Client: A phenylalanine on a strand, with a histidine, prolines and charged residues in nearby loops, marks this site on the immunity protein Imm1 from Pseudonocardiaceae.

The target sequence is: MVALEAWFDRNAEGPTIVHTPAELDAVLDTVVEWNMPTTVQLLTADNPGHVLLDVGLDARTGRGVLYYFGPDKPDGWISKGPYAAEPPPIYYFTGSDTEFPADAEIPLADARRAAHEFMHNGGGWPNGIEGQPRWD

My starting nanobody is: QLQLVESGGGLVQAGGSLRLSCTASGSANIFGWFRQGPGKEREFVASINVKNGGDYYADSVKGRFTISRDNAKNTLYLQMNSLKSEDTAVYYCAAAVRRGHLLSYRHWGKGTRVTVSS

How do they meet?

Consultant: Numbering each chain sequentially, without an antibody scheme, that is target Phe69. Binder Ile30, Ala96, Leu103 and Tyr105 lie against it, while binder Ser47 and Gly54 hydrogen-bond to target His50. However plausible, all these structures and binding effects are computed rather than measured.

Client: What do N52S, G54S and R106D do together?

Consultant: They are predicted to be neutral, so the start remains the working design. Binder Asp106 replaces a like-charge encounter with target Arg134 with a salt bridge, Ser54 adds a hydrogen bond to target His50, and Ser52 loses a faint contact. However, binder Arg99 now approaches that same arginine, perhaps offsetting the gains.

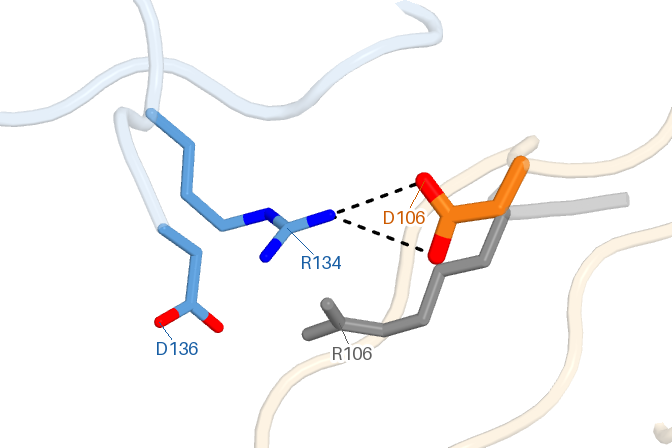
R106D is shown with the old side chain gray, the new one orange, and target Arg134 and Asp136 blue. Dashes in these pictures mark polar contacts in a single prediction; only those that persist from model to model count as bonds in the text.

Client: And H101N with Y105V?

Consultant: The predicted effect is strongly negative, with no reliable binding pose. Binder His101 had rested on target Phe93 and Ser96, and binder Tyr105 on target Phe69 and Pro74. Smaller side chains probably cover those surfaces poorly, though either mutation could be responsible.

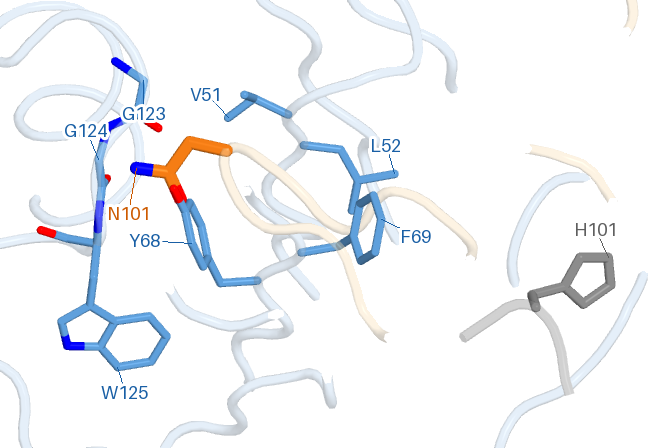
H101N is overlaid on the earlier pose, with target Leu52, Phe69 and Trp125.

Client: What about D55P, Y56I and S104R?

Consultant: This variant is predicted to be beneficial and becomes the working design. Binder Pro55 only grazes target His50, as aspartate did, and Ile56 loses tyrosine's contact with target Pro71. Binder Arg104 trades a hydrogen bond to target Arg134 for packing beside its like charge, while binder Arg106 escapes that repulsion. These contacts don't readily explain the gain.

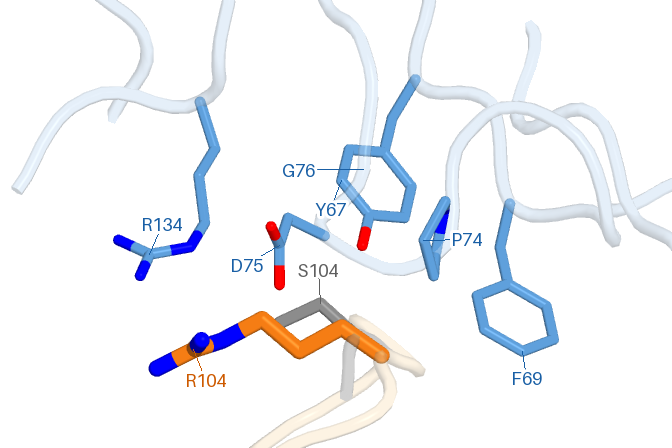
S104R appears with target Asp75 and Arg134.

Client: How does A96G with R104N fare?

Consultant: It is predicted to be strongly deleterious, and the binder cannot be placed confidently. Glycine removes the binder methyl group that touched target Phe69, and asparagine shortens the side chain lying along target Asp75 and Arg134. Lost packing at either spot could matter.

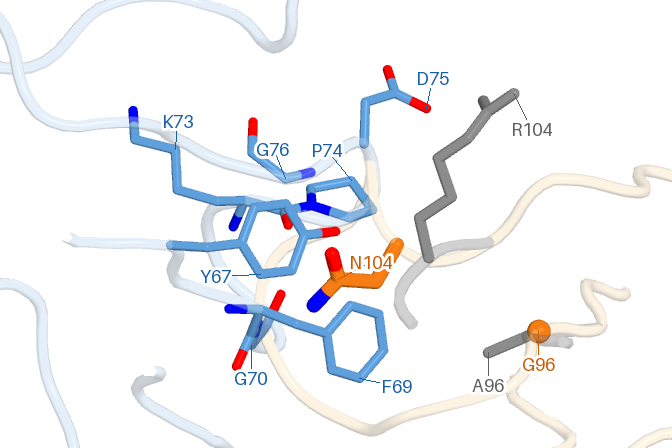
A96G and R104N are superimposed on the earlier pose, with target Phe69 and Asp75.

Client: And N52D with L103R?

Consultant: The predicted effect is large and negative, leaving the pose uncertain. Binder Asn52 hardly reached target Pro48, whereas binder Leu103 nestled against target Leu52 and Phe69, its backbone bonded to target Tyr67. Putting a charge into that hydrophobic patch seems the likelier problem.

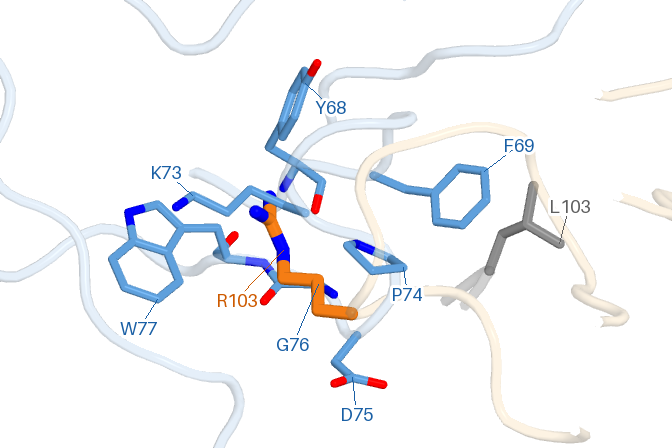
L103R is laid over the earlier pose, with target Phe69 and Pro74.

Client: What happens with I30S, L103W and R104E?

Consultant: They are predicted to be highly deleterious, and no dependable pose emerges. Binder Ile30 and Leu103 both touched target Phe69; serine may be too small and polar, and tryptophan too bulky. Binder Glu104 might attract target Arg134 but repel target Asp75. The effects can't be separated.

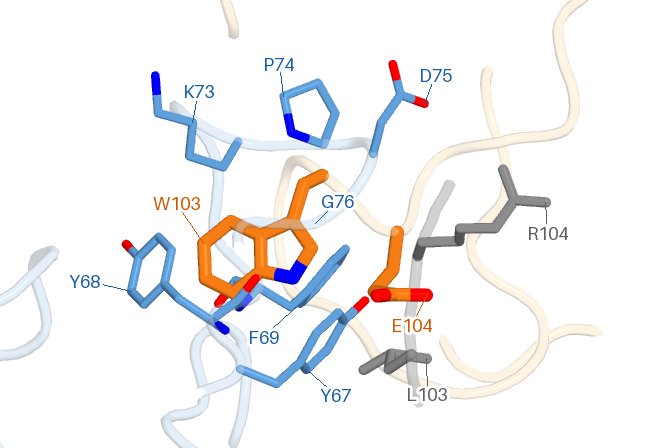
L103W and R104E are overlaid on the earlier pose, with target Tyr67, Phe69 and Asp75.

Client: What about R99D and G100R?

Consultant: The predicted effect is positive, and both join the working design. Neither binder position had a stable contact before. Now Asp99 forms a salt bridge with target Arg134, and Arg100 forms one with target Asp97. Matching each local charge probably helps, though neither mutation can take sole credit.

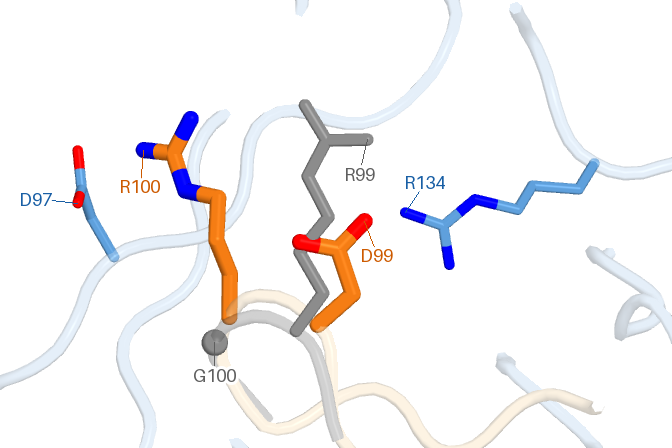
R99D and G100R appear with target Asp97 and Arg134.

Client: And P55L with R100N?

Consultant: That pair is predicted to be strongly deleterious. Binder Asn100 gives up the salt bridge and merely brushes target Thr98. Binder Leu55 loses proline's backbone hydrogen bond to target Asn47, and binder Asn49 loses its bond to target Pro48. A new bridge from binder Arg104 to target Asp136 apparently cannot compensate.

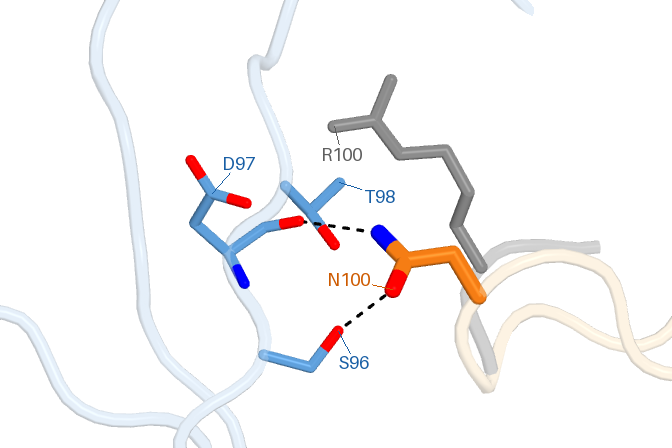
R100N is shown with target Ser96, Asp97 and Thr98.

Client: How about I48L, R98H and L102Y?

Consultant: Their predicted effect is strongly negative. Binder positions 48 and 98 had only marginal contacts. Binder Tyr102 keeps leucine's contacts with target Tyr67, Thr98 and Arg134 and adds Trp135, but binder Asn49 and His101 lose their interactions with target Pro48 and Phe93, respectively. The larger ring may shift the fit.

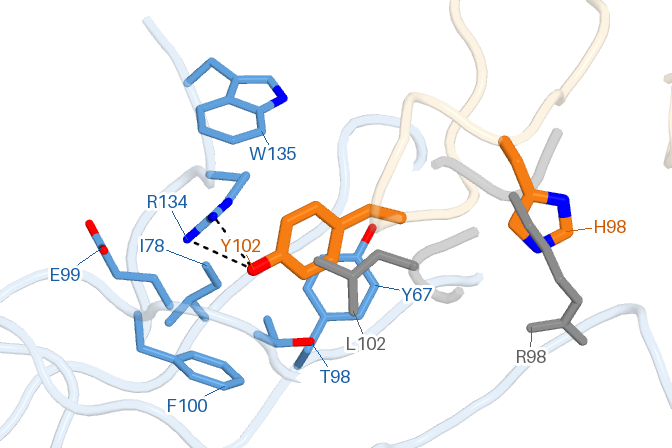
L102Y and R98H appear with target Tyr67, Thr98, Arg134 and Trp135.

Client: What do S47Q, I56T and L102N give?

Consultant: A large negative predicted effect, without a trustworthy pose. Binder Ser47 and Ile56 both engaged target His50, so that contact may be disturbed from two sides. Meanwhile, binder Asn102 offers a polar amide where leucine lay against the ring of target Tyr67.

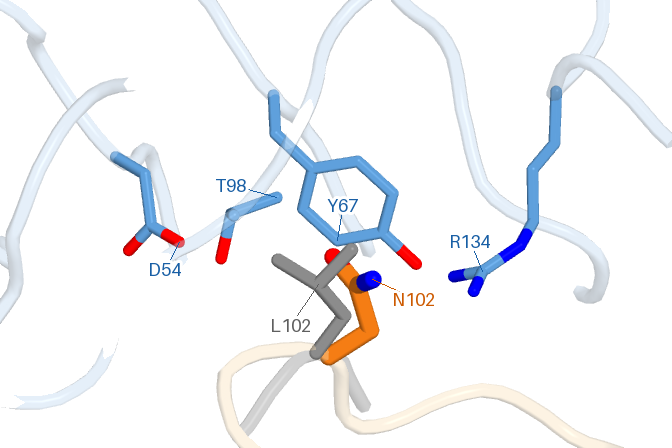
L102N is superimposed on the earlier pose, with target Tyr67, Thr98 and Arg134.

Client: And P55L, I56Y and L102R?

Consultant: This variant is predicted to be highly deleterious. Binder Tyr56 adds contacts with target Asn47 and Pro71, and binder Arg104 pairs with target Asp136. Against that, binder Leu55 loses the backbone bond to target Asn47, and Arg102 brings positive charge beside target Arg134. Those costs presumably dominate.

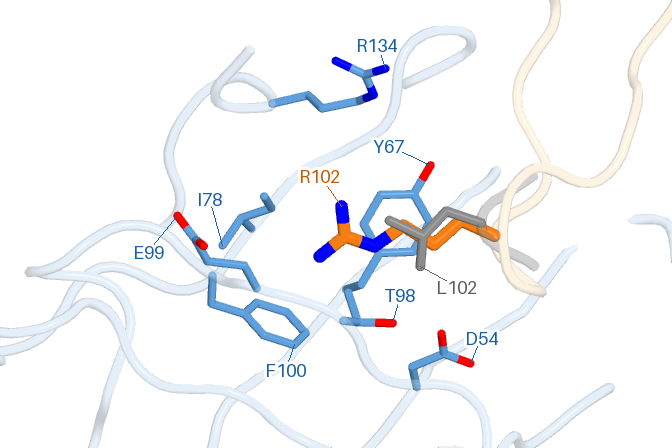
L102R is shown with target Tyr67, Thr98 and Arg134.

Client: What about S47L with L102Q?

Consultant: The predicted effect is strongly negative, and the pose is unresolved. Leucine's side chain cannot replace binder Ser47's hydrogen bond to target His50, while glutamine makes binder position 102 polar. Either mismatch could explain it.

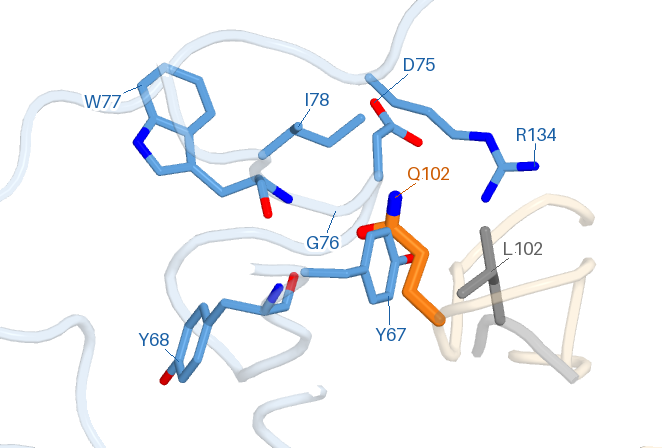
L102Q is laid over the earlier pose, with target Tyr67 and Arg134.

Client: And L103I with Y105I?

Consultant: Together they are predicted to be severely deleterious, with no reliable placement. Both original binder residues touched target Phe69, and Tyr105 also held target Pro74 through packing and a backbone hydrogen bond. Isoleucine is hydrophobic too, but branches near the backbone and lacks a ring, so shape probably matters here.

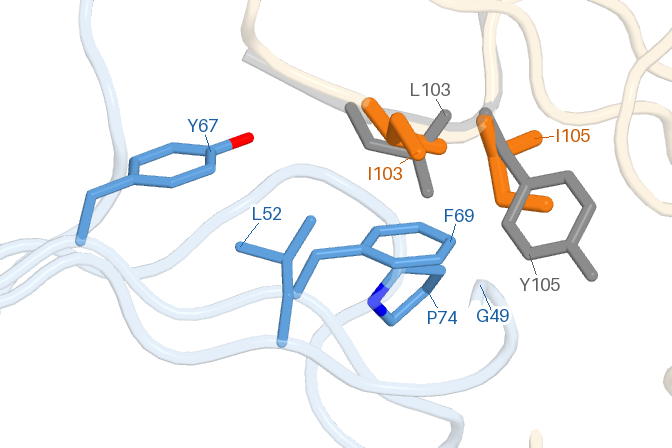
L103I and Y105I appear with target Leu52, Phe69 and Pro74.

Client: How do I56Y and R104S fare?

Consultant: They are predicted to be beneficial, and the working design takes back both starting residues. Where isoleucine touched only target His50, binder Tyr56 also covers target Asn47, Val51 and Pro71. Binder Ser104 stays against target Asp75 while removing a positive charge near target Arg134, which gains hydrogen bonds to the backbones of binder Asp99 and Leu102. Binder His101 exchanges its contact with target Phe93 for a bond to target Asp97, and binder Pro55 loses its backbone bond. Broader packing and less repulsion plausibly outweigh the losses.

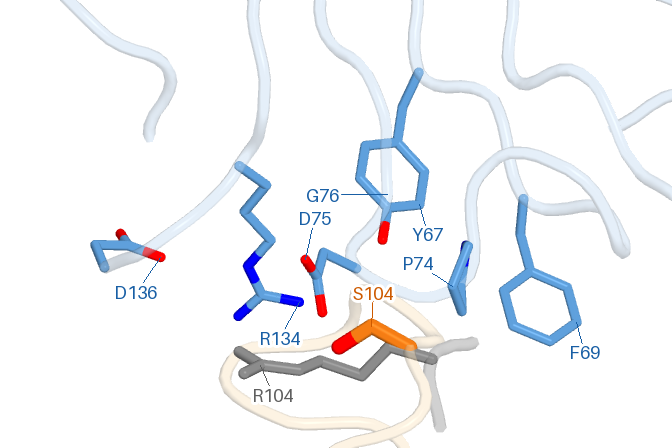
R104S is shown with target Asp75, Arg134 and Asp136.

Client: What about P55T and S104M?

Consultant: Their predicted effect is strongly negative. Binder Thr55, like proline, only skims the target. Binder Met104 reaches target Arg134, whose bonds to the backbones of binder Asp99 and Leu102 disappear, as does binder Arg106's bond to target Asp136. A long side chain may crowd this corner even without a charge.

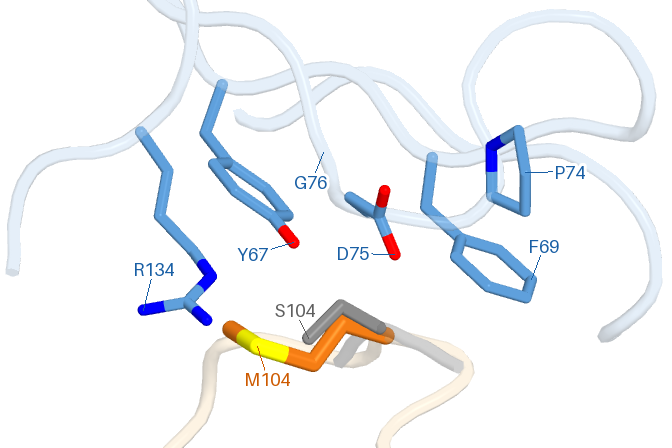
S104M appears with target Asp75 and Arg134.

Client: Which design ranks highest overall?

Consultant: The working design carrying D55P, R99D and G100R, which is predicted to bind far better than the start.

Its sequence is: QLQLVESGGGLVQAGGSLRLSCTASGSANIFGWFRQGPGKEREFVASINVKNGGPYYADSVKGRFTISRDNAKNTLYLQMNSLKSEDTAVYYCAAAVRDRHLLSYRHWGKGTRVTVSS

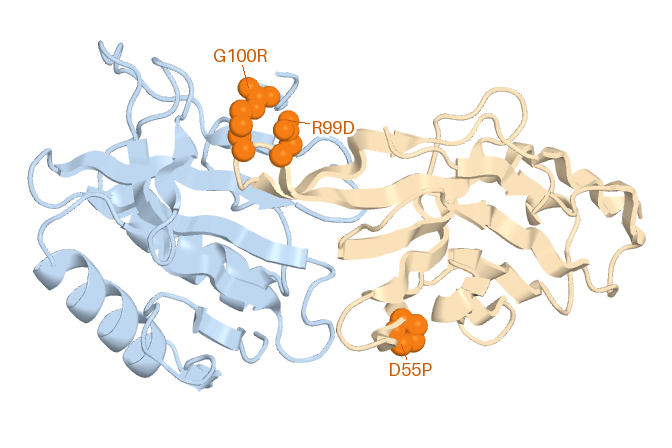
The whole complex shows the target in pale blue and the binder in pale orange, with side chains that differ from the start as orange spheres.

Client: So what does this target want from a binder?

Consultant: The predictions favor a closely fitted hydrophobic core: binder Ala96, Leu103 and Tyr105 on target Phe69, binder Phe34, Tyr105 and Trp108 around target Pro74, and binder Leu102 on target Tyr67. Near target His50, they favor a small hydrogen-bonding Ser47 and a broad aromatic Tyr56 on the binder, with Pro55 perhaps stiffening the backbone.

At the charged edge, they favor binder Asp99 opposite target Arg134, a small Ser104, and binder Arg100 within reach of a target acid, Asp136 in the final model. They disfavor variants that make binder positions 102 or 103 polar, charged or bulkier, or remove the ring at 105. Because the mutations always come in groups, each single-position preference remains an inference.